# Tuning a minibinder against heat shock protein 15

Near the C-terminus of heat shock protein 15 from Alphaproteobacteria, a helical isoleucine sits between two arginines, a greasy side chain flanked by positive charges. The site considered here runs from that helix across neighboring strands and loops. Structures and outcomes alike are model predictions, and none is an experimental finding.

The target sequence: MQDSASQSSRPDNQHVDGQRLDKWIWCARLVKTRTLATSLVEAGKIRINGERVRKASRRVRPGDVLTGAHGGRLWVVRVIDSAERRVPPSAVAGLYENLTPGSITERIRS

The starting 83-residue minibinder: SEFEEMYEEAIKNPSNYILHALRLLFKMDNYVKKELKGEPKFKELKKMLRKMLKILEEGAEGDDDYIEEFAKAFKKFMKKLEQ

Structure prediction before any mutation:
């Protein structure tokens, strides 16, 4: 009797291990283009859980806290989910929770 | 105090330091606005809070010394608050 389980014996683990940081921030629409996302990561403008990251291929997973600064604005988000494709604008709230509601920095500055 | 307990949470969780420090700043700002509005030290305390926010923004932009700078600013704030 031959075992035909070879289809399931090598699952695709790339999705399970999280998504590339540069792809993730582009898929989540935090930056306009994939190229800009890569450039920001390599310039050290993104932190994962407090650690500055320069490897654009660094994996992000649900629960990670990302901190970024671009265009003079600080944002802090918690990753909720990863996506294989860039999501439509209406779906970005399913990918992250914004931990810096717009009022925090404005309240402190006022 | 509650603020010192929240600060302890930030240093115990360095991988989420900016998040915990932002939550602390929000709570300190609310306290100053609600309890100390009209006090002589109000304007100076607000200025210190804005400085602490700027320190976190610089840390997000890659400044590696921001944790030490924030700790110094927080200590100064607490001293002024208690005067």
């Amino acid at each position: 009797m031959q075992d035909s389980a070879s289809q399931s014996s090598r699952p695709d683990n790339q999705h399970v291990d999280g998504q590339r940081l540069d792809k993730w921030i582009w898929c989540a629409r935090l930056v306009k283009t994939r190229t800009l996302a890569t450039s920001l990561v390599e310039a050290g403008k993104i932190r994962i859980n407090g650690e500055r990251v320069r490897k654009a291929s660094r994996r992000v997973r649900p629960g990670d806290v990302l901190t970024g600064a671009h265009g003079g604005r600080l944002w802090v988000v918690r990753v909720i989910d990863s996506a294989e494709r860039r999501v439509p604008p209406s779906a970005v709230a399913g990918l992250y929770e914004n931990l810096t509601p717009g009022s925090i920095t404005e309240r402190i500055r006022s | 105090s509650e603020f010192e307990e929240m600060y302890e949470e930030a240093i115990k969780n360095p991988s989420n330091y900016i998040l915990h420090a932002l939550r602390l700043l929000f709570k300190m700002d609310n306290y100053v606005k609600k309890e100390l509005k009209g006090e002589p030290k109000f304007k100076e305390l607000k200025k210190m809070l804005r400085k602490m926010l700027k320190i976190l923004e610089e840390g997000a932009e890659g400044d590696d010394d921001y944790i030490e700078e924030f700790a110094k600013a927080f200590k100064k704030f607490m001293k002024k608050l208690e005067q």

Initially, binder helices 2 and 3 both pack against target Ile108, while the end of helix 3 and the following loop meet target Arg47 and Arg52. Each trial makes substitutions in the incumbent, the best design so far.

Trial 1. S15E, D29N and K46R leave predicted binding about the same. In a binder loop, Glu15 keeps serine's backbone hydrogen bond to target Gly50 but stops packing on target Asn49. Asn29 rests on target Ile108 as aspartate did. Arg46 retains lysine's hydrogen bond to the Ile108 backbone and adds one to target Ser110. The starting design stays.

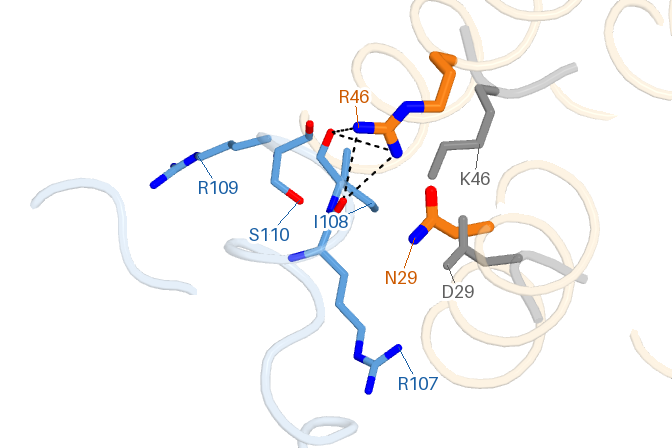
K46R and D29N near target Arg107, Ile108, Arg109 and Ser110, with old side chains gray, new ones orange and target residues blue. Each close-up shows one of several predicted models, with close polar atoms joined by dashes; the text goes by what most predictions agree on, which may be fewer bonds.

Trial 2. With S15A, F26D and E57I, predicted binding is stronger. Phe26, in helix 2, packed on target Ile104 and Arg107; Asp26 instead touches target Pro101 and forms a salt bridge with Arg107, a plausible gain from pairing opposite charges. In helix 3, Ile57 gives up glutamate's salt bridge to target Arg109 but offers target Leu74 a fully nonpolar partner. Ala15 preserves serine's contacts. All three carry forward, their individual shares unknown.

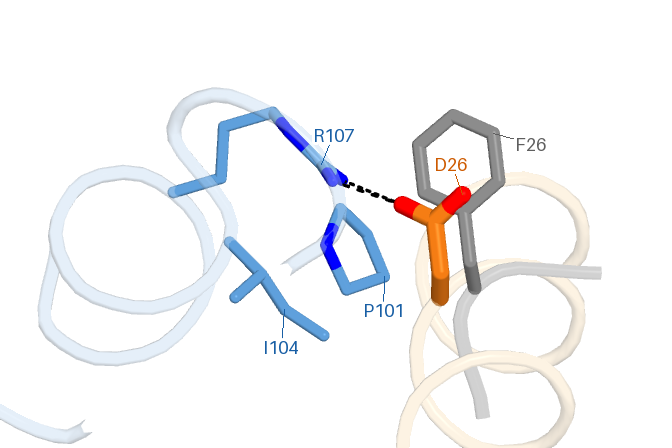
F26D beside target Pro101, Ile104 and Arg107.

Trial 3. D29L, E39S and E61G are favored by the calculation. Leu29 trades aspartate's salt bridge with target Arg107 for packing on that residue and stays against target Ile108. An arginine's hydrocarbon stem can suit a leucine well. Glu61 packed on target Ala69 and hydrogen-bonded through its backbone to target Lys45, whereas Gly61 only grazes them here. Loop position 39 has no steady contact either way. This becomes the incumbent.

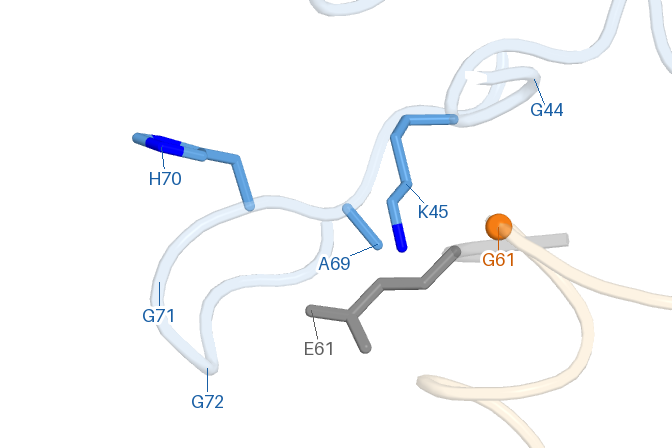
E61G near target Gly44, Lys45 and Ala69.

Trial 4. L53H and K54Q, both in helix 3, score above the incumbent and are kept. His53 packs on target Thr105 and Ile108 just as leucine did, and neither Lys54 nor Gln54 steadily touches the target. A partly polar ring might suit the threonine, or dropping a positive charge might help near so many arginines, but the contacts do not explain the gain.

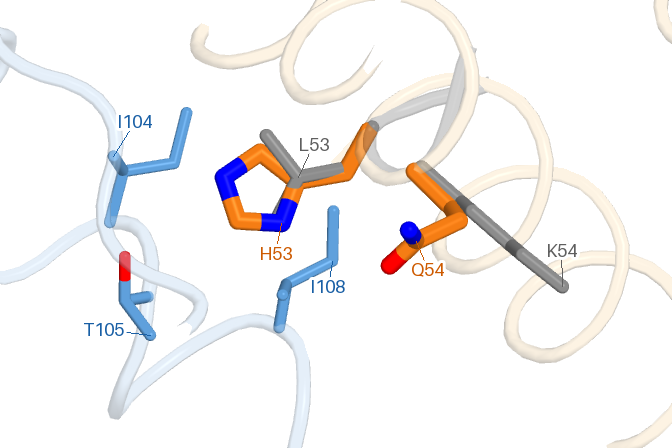
L53H and K54Q with target Ile104, Thr105 and Ile108.

Trial 5. A15E, D26S and K51E make predicted binding weaker, so the incumbent stands. Ser26 still packs on target Pro101, but its link to target Arg107 drops from a salt bridge to a hydrogen bond. That lost charge pairing is the likeliest cause, since Glu15 keeps the backbone bond to target Gly50 and position 51 has no steady contact before or after.

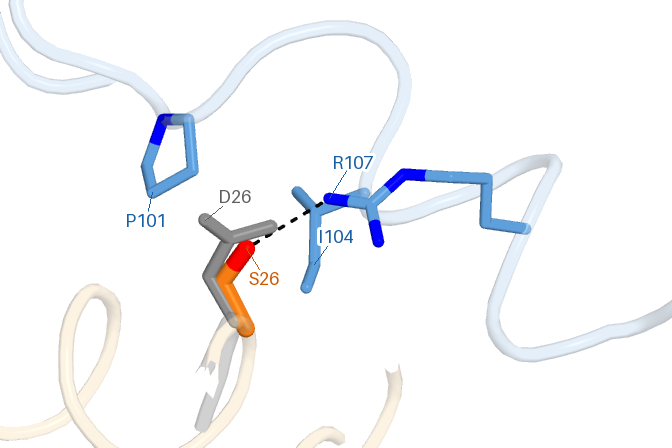
D26S with target Pro101, Ile104 and Arg107.

Trial 6. I18Q and L22V, both in helix 2, score far below the incumbent and are dropped. Ile18 packed on target Thr67 and Leu74; Gln18 adds a hydrogen bond to Thr67 but leaves Leu74. The shorter Val22 still reaches target Leu74 and Pro101, while binder Ile57 loses Leu74. Thinner nonpolar cover over that leucine probably outweighs the new bond.

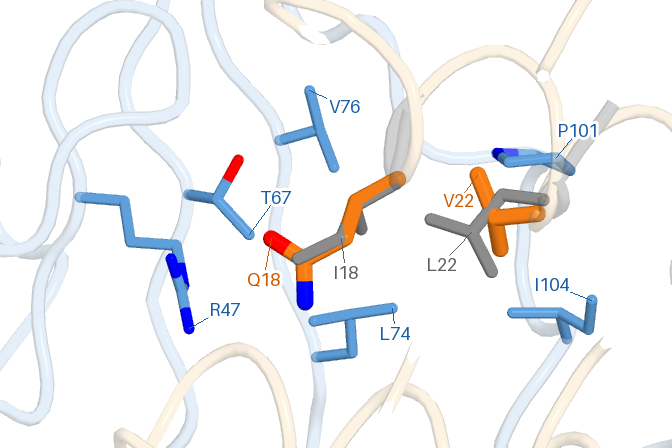
L22V and I18Q near target Thr67, Leu74, Val76 and Pro101.

Trial 7. L22I, N30G and G59E are strongly disfavored by the calculation, and none is kept. Ile22 holds target Pro101 but shifts from target Leu74 to Ile104. Gly30 loses asparagine's hydrogen bond to target Arg107, and glycine tends to loosen a helix. Glu59 forfeits glycine's backbone bond to target Arg47, merely brushing it despite the opposite charge. Any of these could contribute.

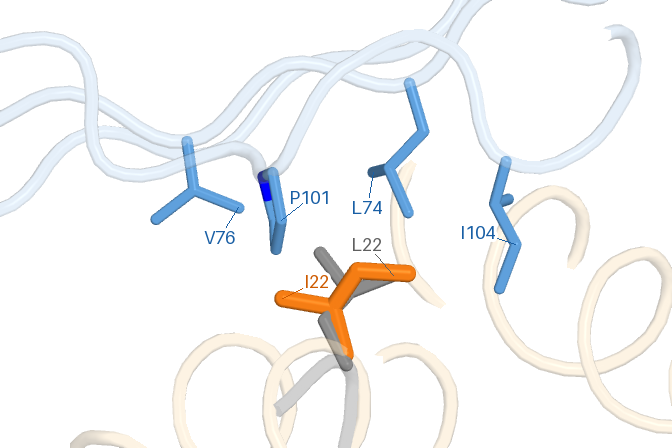
L22I among target Leu74, Val76, Pro101 and Ile104.

Trial 8. With K33T and G61W, predicted binding is weaker, and the incumbent remains. Lys33, in helix 2, hydrogen-bonded to target Ser110 and the Arg107 backbone; the shorter Thr33 makes no steady contact. In the incumbent, Gly61 has a backbone bond to target Lys45. Trp61 replaces it with packing on Lys45 and Ala69 and a bond to the Ala69 backbone. New contacts evidently need not bring a net gain.

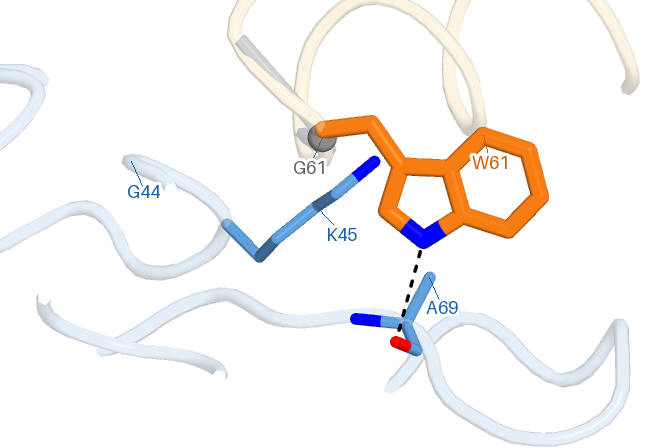
G61W beside target Gly44, Lys45 and Ala69.

Trial 9. I18W and H53S score far below the incumbent and are discarded. Ile18 lay on target Thr67 and Leu74, and His53 on target Thr105 and Ile108. The variant cannot be placed on the target with confidence, so its contacts are unknown. Tryptophan may be too bulky and serine too small, but that is conjecture.

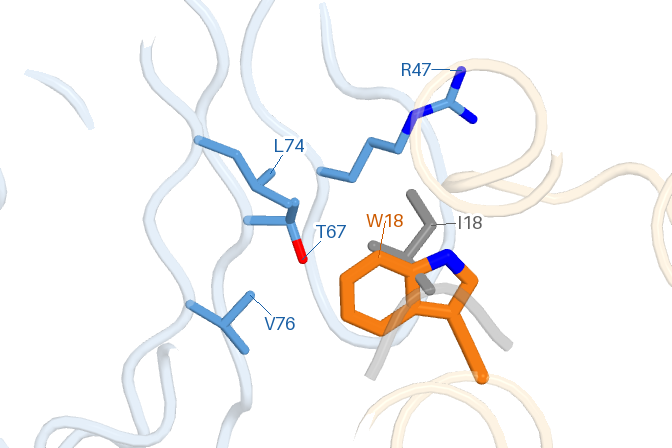
I18W with target Arg47, Thr67, Leu74 and Val76.

Trial 10. L22K and D63N make predicted binding much weaker and are not retained. Lys22 keeps target Leu74 but leaves Pro101, packing on target Thr100, hydrogen-bonding to Ser103 and Thr105, and pairing with Glu106. Meanwhile binder Leu25 loses target Ile104 and Ile108. Loop position 63 is marginal before and after, so the likelier problem is a buried charge rearranging the nonpolar packing.

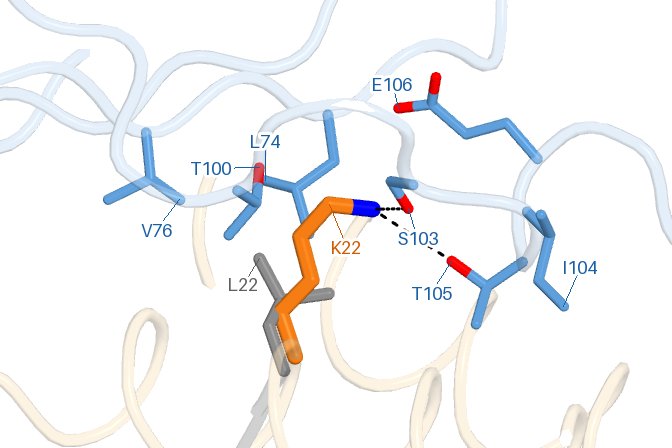
L22K near target Leu74, Thr100, Ser103, Thr105 and Glu106.

Trial 11. K33T, R50M and G61Q score about level with the incumbent, which stays. Thr33 again loses lysine's hydrogen bonds. Met50 packs on target Ile108 without arginine's bond to its backbone, and Gln61 exchanges glycine's backbone bond for packing on target Lys45 and Ala69. Sharing K33T with trial 8, this result hints that tryptophan was the trouble there, though Met50 could be compensating here.

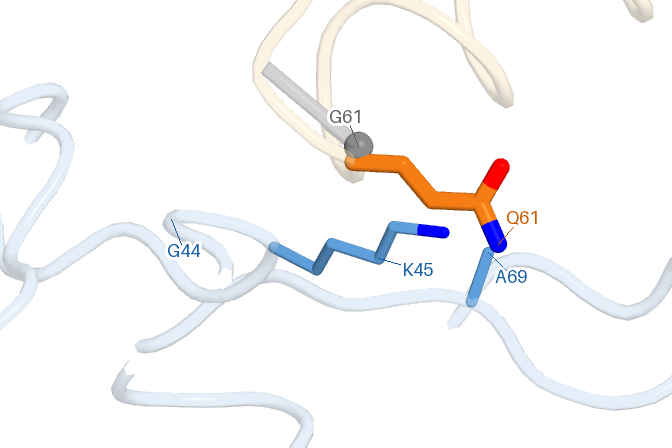
G61Q beside target Gly44, Lys45 and Ala69.

Trial 12. The calculation heavily disfavors A15T, G59Q and A60F, leaving the incumbent in place. Thr15 loses the backbone bond to target Gly50, and Gln59 the one to target Arg47. Ala60 lightly touched the target around Gly44 to Arg47 and Thr67 to Ala69, yet Phe60 has no steady contact. Binder Ile18 and Leu22 also leave target Leu74. Larger side chains probably push the binder off a close-fitting surface.

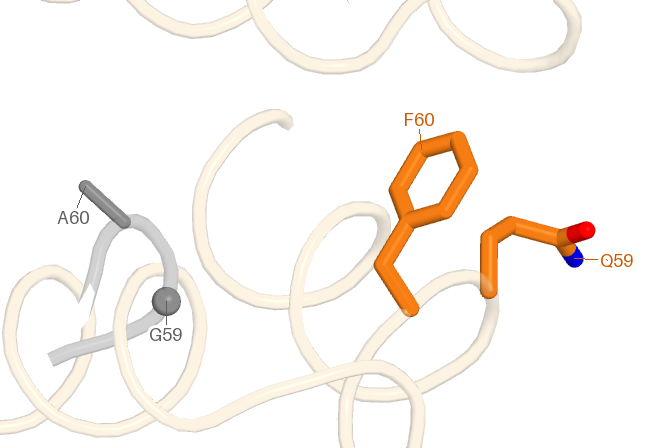
A60F and G59Q, with the old binder laid onto the new pose and no target residue close enough to draw.

Trial 13. With L19M, L49E and D63N, predicted binding is far weaker, so all are dropped. Leu19, in helix 2, packed on target Val76 and Leu99; Met19 keeps only Leu99. Leu49, in helix 3, packed on target Ile108, while Glu49 makes no steady contact, and binder Leu25 loses Ile108 too. Asn63, like aspartate, just skims target Arg47. Lost hydrophobic packing is a reasonable explanation.

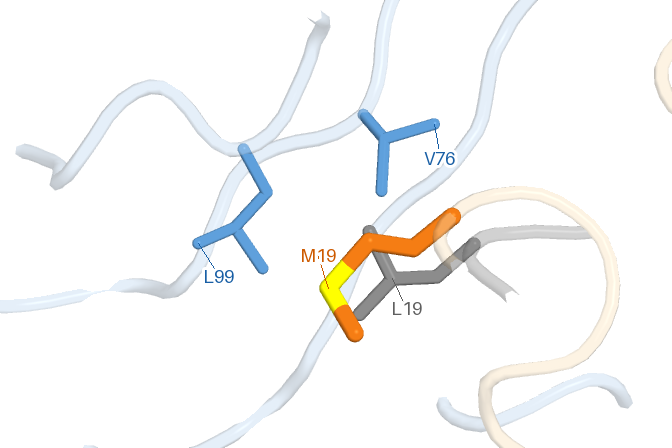
L19M with target Val76 and Leu99.

Trial 14. D26E, H53L and I57E fall far below the incumbent, which is retained. Glu26 keeps the salt bridge with target Arg107 but moves from target Pro101 to Ile104. Leu53 and Glu57 restore starting residues and keep the same partners, though the starting design's salt bridge to target Arg109 does not return. Binder Ile18, Leu25 and Leu49 each lose a nonpolar contact, suggesting a poorer overall fit.

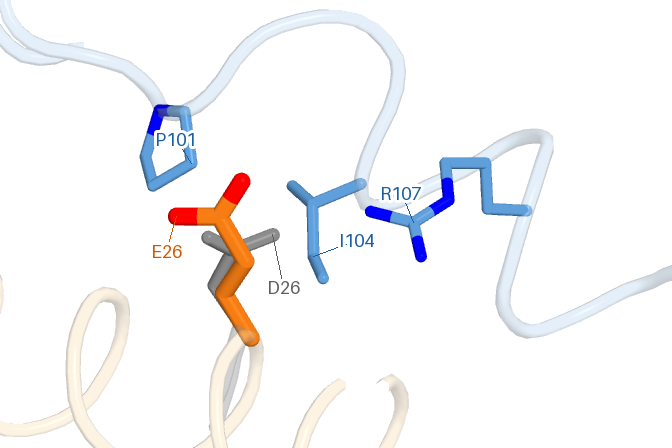
D26E near target Pro101, Ile104 and Arg107.

Trial 15. L29S and I57V sharply weaken predicted binding, and neither carries forward. Ser29 scarcely reaches target Arg107 and Ile108, where leucine packed. Nearby, binder Leu25 loses Ile108 and Lys33 loses its hydrogen bonds. Val57 keeps target Leu74 and adds Gly72, which makes the small, polar serine the more likely culprit.

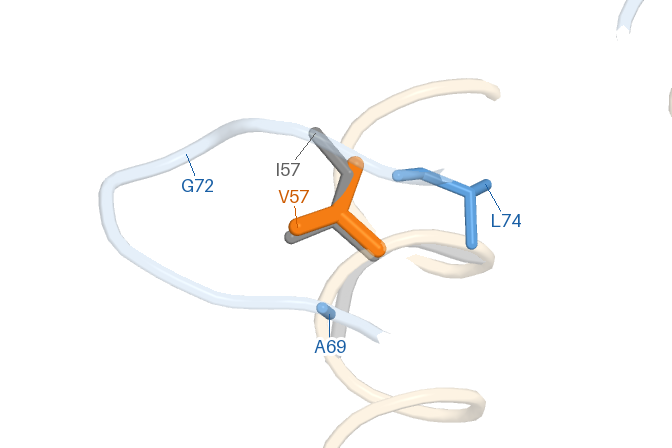
I57V beside target Ala69, Gly72 and Leu74.

Trial 16. L19M and D26E are strongly disfavored by the calculation, and the incumbent holds. Met19 again keeps target Leu99 but loses Val76. Glu26 stays on target Pro101 without the salt bridge to Arg107. Because that bridge survived in trial 14, glutamate can reach the arginine, but its extra length may fit awkwardly. Neither substitution is tested alone.

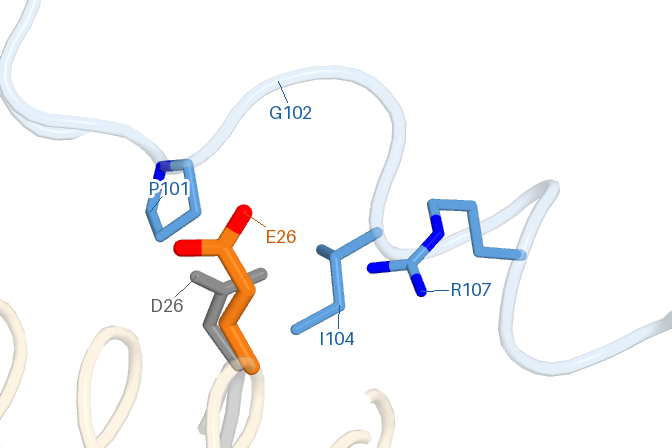
D26E with target Pro101, Gly102, Ile104 and Arg107.

The best design overall comes from trial 4 and carries S15A, F26D, D29L, E39S, L53H, K54Q, E57I and E61G. It scores far above the start, with a confidently predicted interface.

Its sequence: SEFEEMYEEAIKNPANYILHALRLLDKMLNYVKKELKGSPKFKELKKMLRKMHQILIEGAGGDDDYIEEFAKAFKKFMKKLEQ

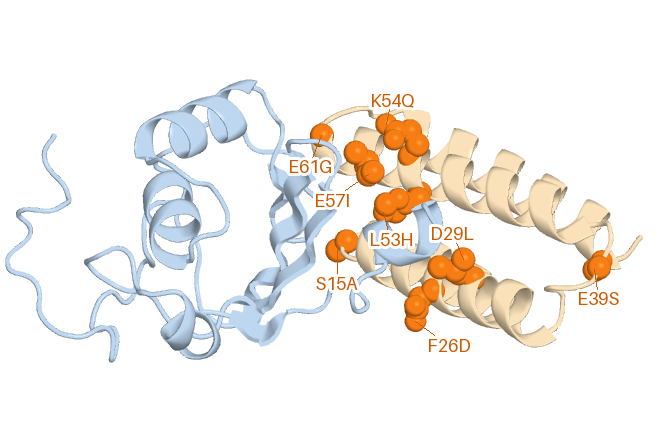
The final complex, with the target pale blue, the binder pale orange and side chains that differ from the start as orange spheres.

So what does this target want? The predictions favor nonpolar cover over two patches, with the caveat that substitutions were always tested in groups. Binder Leu25, Leu29 and Leu49 gather around target Ile108, joined by His53 and Arg50. Binder Ile18, Leu22 and Ile57 cover target Leu74, while Leu19 spans target Val76 and Leu99. Shape appears to matter, since variants with even conservative swaps at 19 or 22 score poorly.

Beside target Arg107, the predictions favor a short acidic residue, binder Asp26, supported by a hydrogen bond from Asn30. Small residues at binder positions 15, 59 and 60 seem to allow the close approach needed for backbone bonds to target Gly50 and Arg47, while binder Asp64 pairs with target Arg52. Positions 33, 50 and 61 look more forgiving. Avoid charges at 22 and 49, small polar residues at 29 and 53, bulky rings at 18 and 60, and polar contacts gained at the expense of hydrophobic packing.